# Nanobody mutations against a RidA family protein

The target is a RidA family protein from Spirosoma utsteinense.

Target sequence: MSEFLFIWFQMTFIETPNAPVPGGHYSQAVVHNGLVYLSGILPITPAGEKLNDATVVQQTEQILANLDAILDEAGSQRDKVLKVSIFIADITAWSAVNQVYAQFFGDHRPARSVVPCSTLHYGFGIELEAVAAV

Starting nanobody, numbered sequentially like the target: EVQLQASGGGLVQPGGSLRLSCAASGIIFKLTTMSWYRQAPGKQREVVATIDFLGDTSYQDSVEGRFTISRDMAKNTVYLQMNSLKPEDTAVYFCNAFSLGRRFGEYWGQGTQVTVSS

Predicted starting complex, target first:
């Protein structure tokens, strides 16, 4: 096989210090076949500070900063995001989350699911996962 | 170019007050979350107060009821009114901005020293 085809068929496990170290048995993202599969992103700083006491706006800002950092390491960018799944512990906070989200993506409109859920880990208000193209 | 210029620090007696200011330029202020952080000698930098871009505020437990964060949209300036100051509030205070606009991300100003001692 050519080296170009070999690279596209192998998995790449994304690790960047500009996003939080995974807290369990997962990678920040996995790249395969030109797609980036991101793990659930929590409002944790790259230094490991958990923002569970911050406003939902701040939590969403940190999640999207982490998303940007992981996409960059993966050779992607925010306008290549294909699908976003948002898990929200309190649906009444959705308007605030969506205002941050919409400003982040601007004119780019990925496919999206918003899922109200019960208590998230550490009492976070929001968790996000995504799929992007390279 | 994003610039955050903090001022208003100084020496004050316990029980006194100070008002910190941070003027922001090079960002879209209405799309920006502003925070004050502080760092005491030998300690990690910690968030003190935040006003998010929607105008909602949050405070560290140790300062709630004593400190008030506010902003002036016309002057692109955030303030920290610090009342009932204690020696444990002694630190370098830093202005922080999180921009949602074209300049997405986090920005830091230079620190201003606050010293609370008799």
């Amino acid at each position: 096989m050519s080296e170009f085809l070999f690279i596209w068929f192998q998995m790449t496990f994304i690790e960047t210090p500009n996003a939080p170290v995974p807290g369990g048995h997962y990678s920040q993202a996995v790249v395969h076949n030109g797609l980036v599969y991101l793990s659930g992103i929590l409002p944790i700083t790259p230094a490991g500070e958990k923002l569970n006491d911050a406003t939902v706006v701040q939590q969403t800002e940190q999640i999207l900063a982490n998303l940007d950092a992981i996409l960059d390491e993966a050779g992607s960018q925010r306008d290549k995001v294909l699908k976003v799944s948002i898990f929200i512990a309190d649906i009444t906070a959705w308007s605030a989350v969506n205002q941050v989200y919409a400003q982040f993506f601007g004119d780019h409109r990925p496919a999206r699911s918003v899922v109200p859920c019960s208590t998230l880990h550490y009492g976070f208000g929001i968790e996000l996962e995504a799929v992007a193209a390279v | 170019e994003v610039q955050l210029q903090a001022s208003g620090g100084g020496l004050v007696q316990p029980g006194g007050s100070l008002r910190l200011s941070c003027a922001a330029s090079g960002i879209i202020f209405k799309l920006t979350t502003m925070s004050w952080y502080r760092q005491a000698p030998g300690k990690q930098r910690e968030v003190v107060a935040t006003i998010d871009f929607l105008g909602d505020t949050s405070y560290q437990d140790s300062v709630e009821g004593r400190f008030t964060i506010s902003r002036d949209m016309a002057k692109n300036t955030v303030y920290l009114q610090m009342n009932s100051l204690k020696p444990e509030d002694t630190a370098v205070y830093f202005c922080n901005a999180f921009s949602l606009g074209r300049r997405f991300g986090e920005y830091w100003g230079q620190g201003t020293q606050v010293t609370v001692s008799s």

Every structure and binding outcome here is predicted by computation, not measured.

## Trial 1: F53I

Problem: Phe53, in the binder's CDR2, rests against the target's Val57, Gln99 and Val100. What happens if it becomes isoleucine?

Solution: The mutation is expected to reduce affinity, so the starting sequence remains the working design. Ile53 only grazes those three residues. It is still hydrophobic, but probably too short to cover the valines as the ring does.

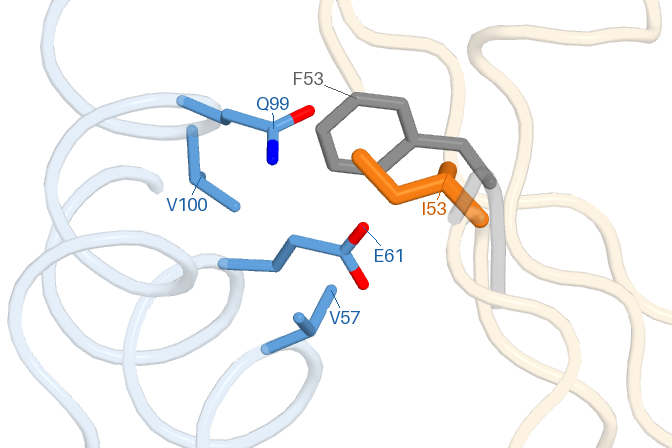
F53I near target Val57, Gln99 and Val100, with the old side chain gray, the new one orange and target residues blue. The close-ups each come from a single predicted structure, whose polar contacts are dashed; the text goes by what most predictions agree on, which may be fewer bonds.

## Trial 2: L100F

Problem: Binder Leu100, in CDR3, lies against target Val100 and Gln103. How does phenylalanine compare?

Solution: The result is a large predicted loss, with no reliable binding arrangement. The larger, rigid ring may not fit where leucine sits.

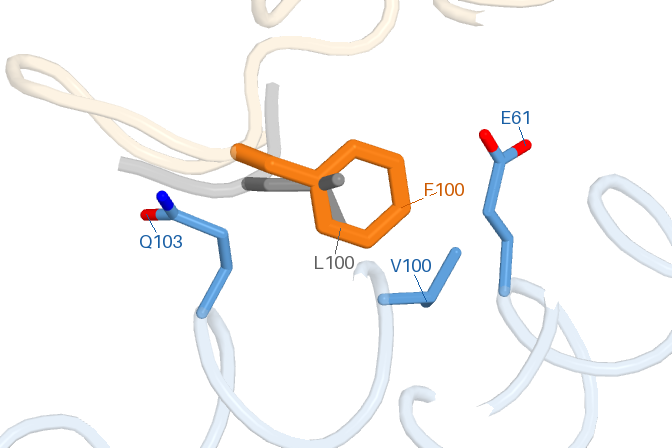
L100F near target Glu61, Val100 and Gln103.

## Trial 3: T33I/D52T

Problem: Binder Thr33, in CDR1, hydrogen-bonds to target Glu61. Binder Asp52, in CDR2, hydrogen-bonds to target Thr55 and touches Val57. What follows when they become isoleucine and threonine?

Solution: Predicted binding is greatly reduced, and the nanobody's placement becomes uncertain. Isoleucine has no hydroxyl to offer Glu61, and threonine may not reproduce aspartate's hydrogen bond. Either mutation could be responsible.

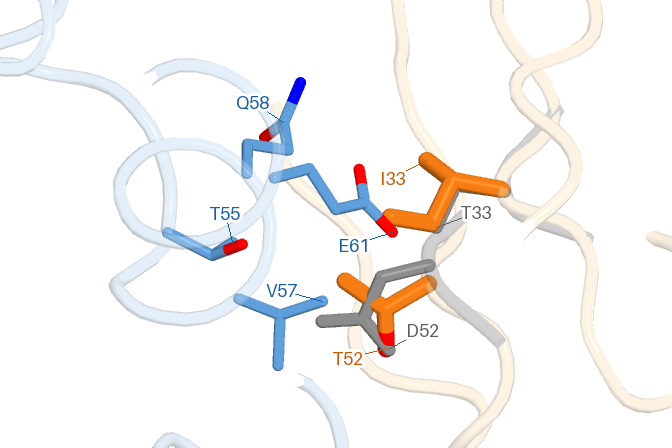
T33I/D52T laid onto the earlier design's pose, near target Thr55, Val57 and Glu61.

## Trial 4: F53I/L100I

Problem: Binder Phe53 and Leu100 both touch target Val100, with Phe53 also meeting Val57 and Gln99, and Leu100 meeting Gln103. What does isoleucine at both positions do?

Solution: This variant is predicted to bind far more weakly and has no dependable pose. F53I is already unfavorable alone, and reshaping a second side chain on the same patch may compound the problem.

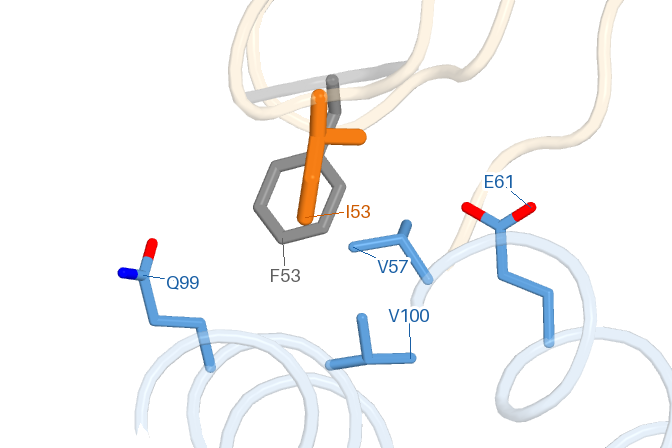
F53I from this pair, near target Val57, Gln99 and Val100.

## Trial 5: G101R

Problem: Gly101, in the binder's CDR3, makes no consistent contact with the target. What is the effect of arginine here?

Solution: A large loss is predicted, and the complex cannot be modelled confidently. No lost contact explains this. Glycine allows unusual backbone angles, so replacing it may disturb the loop in this sequence.

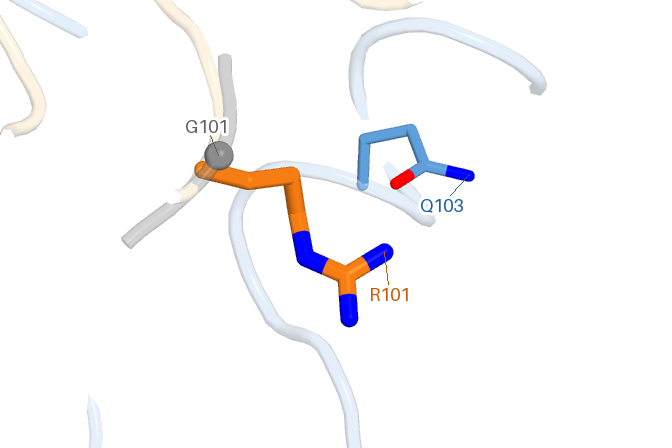
G101R laid onto the earlier design's pose, near target Gln103.

## Trial 6: F98I

Problem: Binder Phe98, in CDR3, sits against Glu61 and Ala65 on a target helix. How does isoleucine fare?

Solution: F98I is expected to reduce affinity sharply, leaving no trustworthy pose. A flat ring can cover alanine and the nonpolar stem of glutamate, which a compact, branched side chain may fail to do.

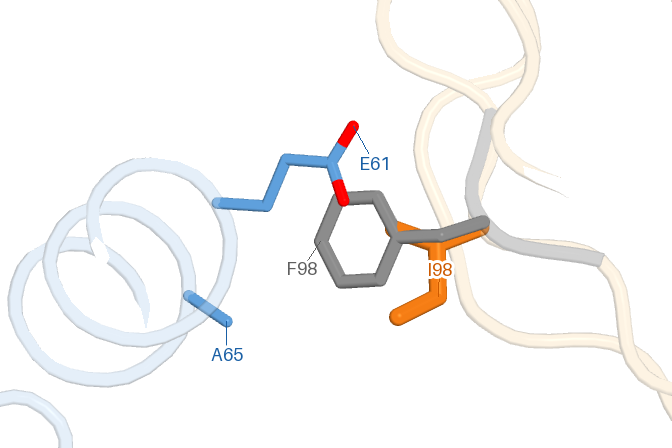
F98I laid onto the earlier design's pose, near target Glu61 and Ala65.

## Trial 7: L31I/G101R

Problem: Binder Leu31, in CDR1, touches target Gln103, while binder Gly101 has no regular partner. What happens with isoleucine at 31 and arginine at 101?

Solution: Predicted binding is much reduced, with no clear placement on the target. G101R alone does the same, so this says little about Ile31 except that it does not compensate.

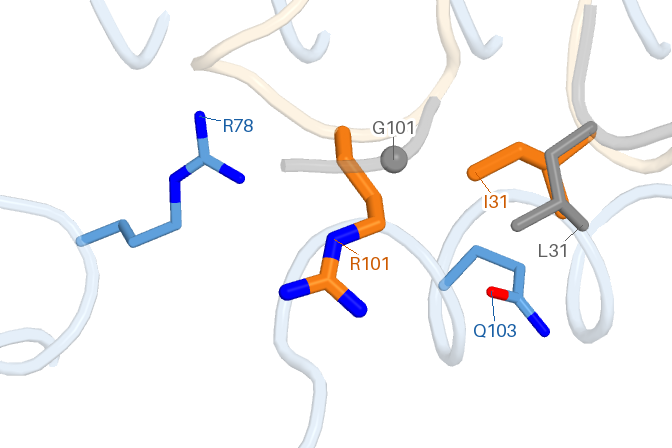
L31I/G101R laid onto the earlier design's pose, near target Arg78 and Gln103.

## Trial 8: L54F/F98L

Problem: Binder Leu54, in CDR2, contacts target Val57, Ala96 and Gln99, and binder Phe98 contacts target Glu61 and Ala65. What if the two exchange residue types?

Solution: The exchange brings a large predicted loss and an unresolved binding mode. Phe54 might crowd its site, or Leu98 might share the shortcoming of Ile98. The pair cannot separate these explanations.

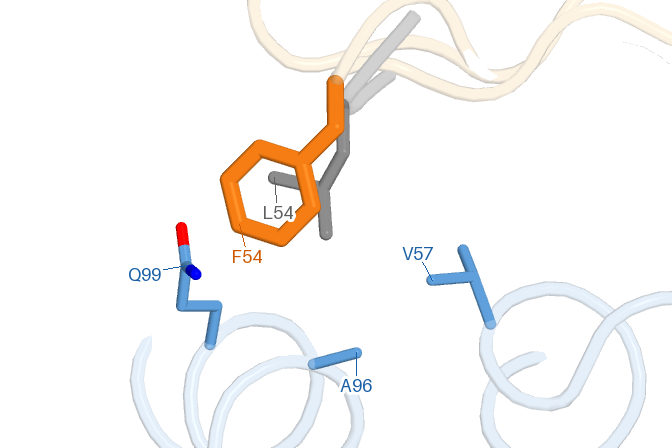
L54F laid onto the earlier design's pose, near target Val57, Ala96 and Gln99.

## Trial 9: L31R/S35K

Problem: In the binder's CDR1, Leu31 leans on target Gln103 and Ser35 just brushes target Gln58. What do arginine and lysine do in their places?

Solution: The nanobody is predicted to bind much more weakly, without a convincing pose. Both new side chains are long and charged, and neither old contact is an acidic partner. Poor fit or buried charge at either position is a plausible cause.

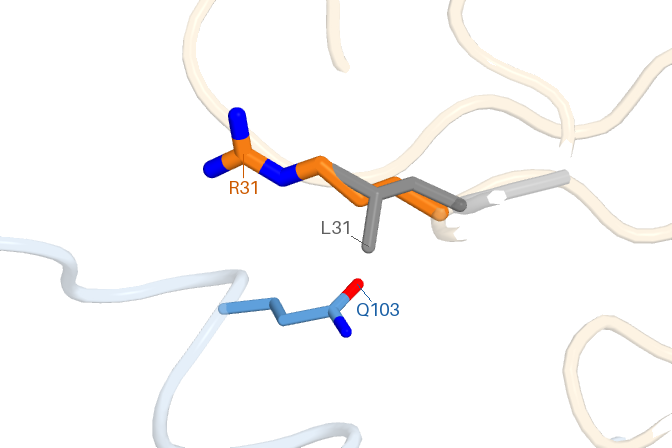
L31R near target Gln103.

## Trial 10: L100I/G101R

Problem: Binder Leu100 touches target Val100 and Gln103, and the adjacent Gly101 has no lasting contact. What happens when they become isoleucine and arginine together?

Solution: The pair is expected to enhance affinity and becomes the working design. Ile100 now nestles against target Leu64, Ala65, Gln103 and Phe104, and its backbone hydrogen-bonds to target Arg78. Arg101 lies against target Gln103.

Elsewhere, binder Asp52 and Asp56 gain packing on target Thr55, and binder Phe53 reaches target Gln103. Binder Phe98 loses target Ala65, while the binder's own Phe104 leaves target Leu64 and Ala65.

CDR3 appears to rearrange, with Ile100 taking over a hydrophobic patch. Since G101R is unfavorable with leucine at 100, its effect depends on its neighbor. L100I has not been tried alone, so the gain belongs to the pair.

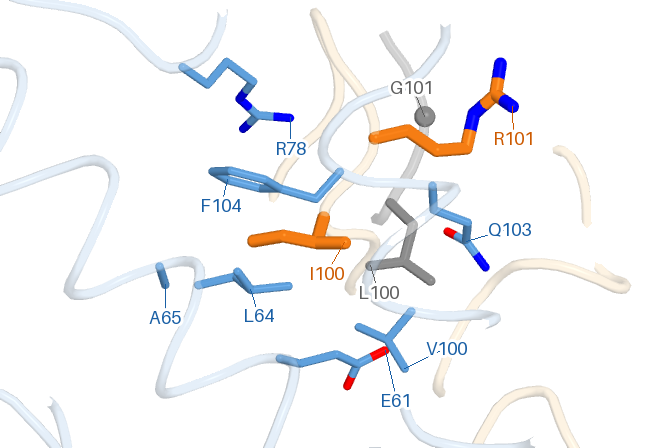
L100I/G101R near target Leu64, Ala65, Arg78, Gln103 and Phe104.

## Trial 11: F53H

Problem: Binder Phe53 now touches target Val57, Gln99, Val100 and Gln103. How does histidine compare?

Solution: Predicted binding is greatly reduced, and no pose is well supported. Histidine keeps a ring, but a smaller, more polar one that probably suits the valines poorly. As with isoleucine, hydrophobic coverage may be insufficient.

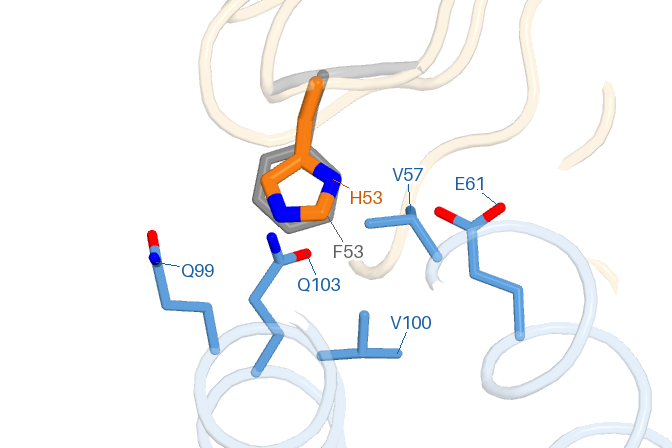
F53H laid onto the earlier design's pose, near target Val57, Gln99, Val100 and Gln103.

## Trial 12: S58G/F98Y

Problem: Binder Ser58, in CDR2, hydrogen-bonds to target Gln58, and binder Phe98 rests on target Glu61. What follows from glycine at 58 and tyrosine at 98?

Solution: The outcome is a large predicted loss, with the binding geometry in doubt. Glycine removes a hydroxyl that can form hydrogen bonds, while tyrosine adds one where there may be no room. Neither effect is isolated.

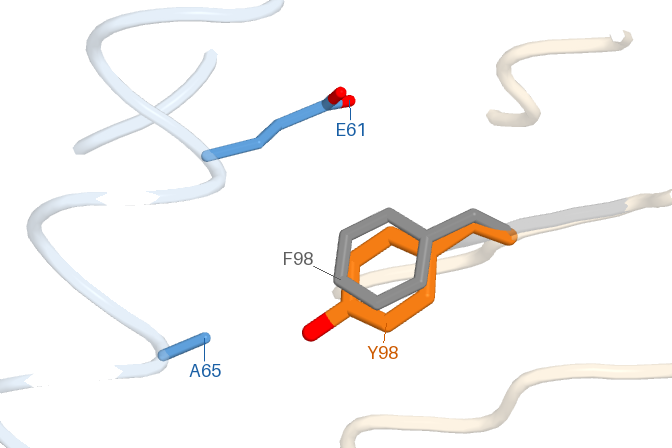
F98Y laid onto the earlier design's pose, near target Glu61 and Ala65.

## Trial 13: L31I

Problem: In the working design, binder Leu31 only skims target Gln103. What does isoleucine do here?

Solution: The variant is predicted to bind more tightly, and L31I joins L100I/G101R in the working design. Ile31 packs against target Gln103, although binder Ser99 loses its hydrogen bond to that residue and binder Arg101 stops packing on it. Branching nearer the backbone may put nonpolar surface closer to the glutamine, apparently outweighing those losses.

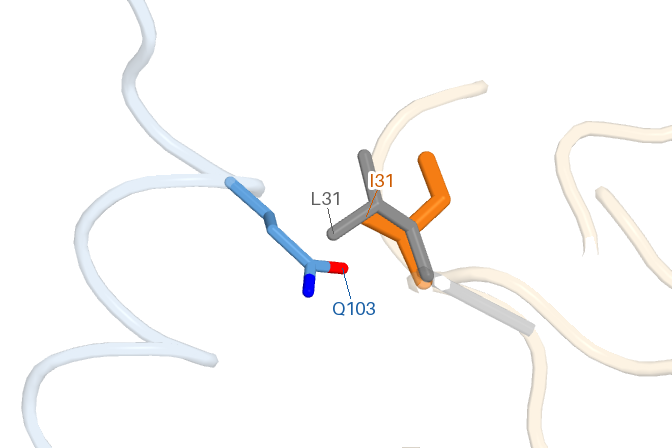
L31I near target Gln103.

## Trial 14: F98L/R103M

Problem: Binder Phe98 touches target Glu61. Binder Arg103, in CDR3, lies against target Asp68 and Asp72 and forms a salt bridge with Asp72. What happens with leucine at 98 and methionine at 103?

Solution: These mutations are expected to reduce affinity greatly, and no credible pose emerges. Neutral methionine cannot form the salt bridge, but losing the ring at 98 could also account for the result.

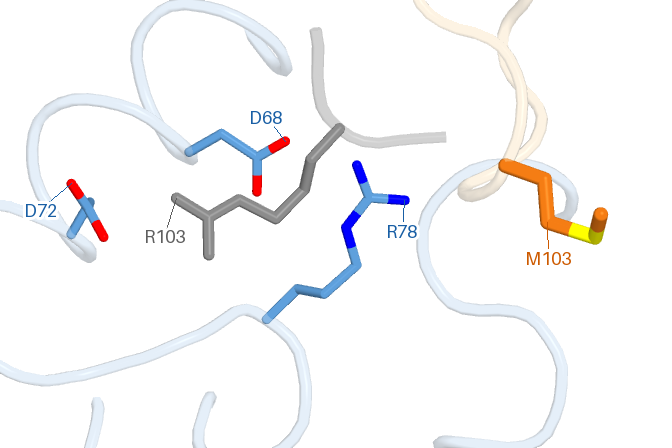
R103M laid onto the earlier design's pose, near target Asp68, Asp72 and Arg78.

## Trial 15: F53W/F98Y

Problem: Binder Phe53 covers target Val57, Gln99, Val100 and Gln103, and binder Phe98 meets target Glu61. How do tryptophan at 53 and tyrosine at 98 fare?

Solution: Predicted binding is much reduced, with no secure placement. Both residues stay aromatic but gain bulk and a polar group, which either site may tolerate poorly.

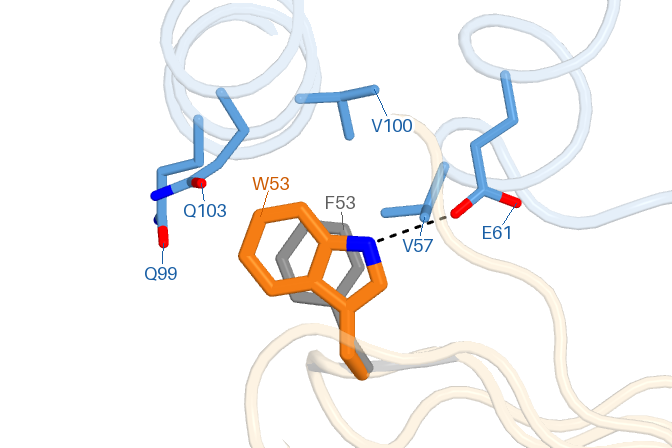
F53W near target Val57, Gln99, Val100 and Gln103.

## The resulting design

The best design carries L31I/L100I/G101R. It is predicted to bind far more tightly than the starting nanobody, with a confidently modelled interface.

Final sequence: EVQLQASGGGLVQPGGSLRLSCAASGIIFKITTMSWYRQAPGKQREVVATIDFLGDTSYQDSVEGRFTISRDMAKNTVYLQMNSLKPEDTAVYFCNAFSIRRRFGEYWGQGTQVTVSS

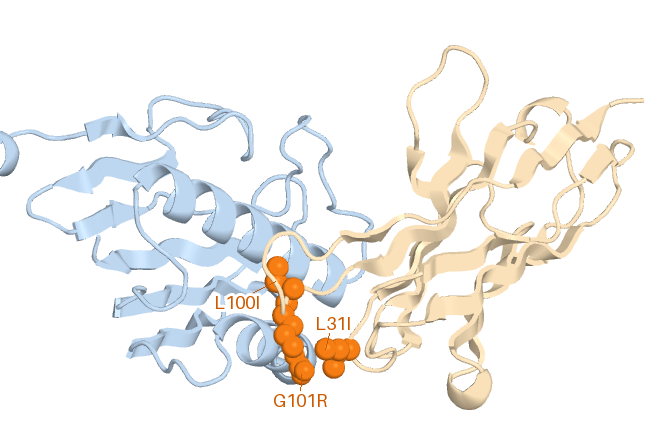
The whole final complex, with the target pale blue, the binder pale orange and the mutated side chains as orange spheres.

## What this target wants from a binder

The predictions favor closely fitted hydrophobic side chains on the target's helices. Binder Phe53 and Leu54 cover the patch around target Val57, and binder Phe98 rests on target Glu61. Isoleucine is favored at binder position 31, against target Gln103, and at 100, against target Leu64, Ala65 and Phe104. Ile100 is favored in combination with Arg101, and both backbones hydrogen-bond to target Arg78.

Polar contacts complete the modelled interface. Binder Thr33 hydrogen-bonds to target Glu61, binder Asp52 to target Thr55, and binder Thr50 and Ser58 to target Gln58. Binder Arg103 supplies a positive charge for target Asp72. These seem worth keeping, though none is tested alone.

The predictions argue against replacing binder Phe53 or Phe98, placing phenylalanine at 100, introducing Arg101 without Ile100, or adding positive charges at 31 and 35 together. Even similar side chains are not interchangeable here, so a mutation is best judged alongside its neighbors.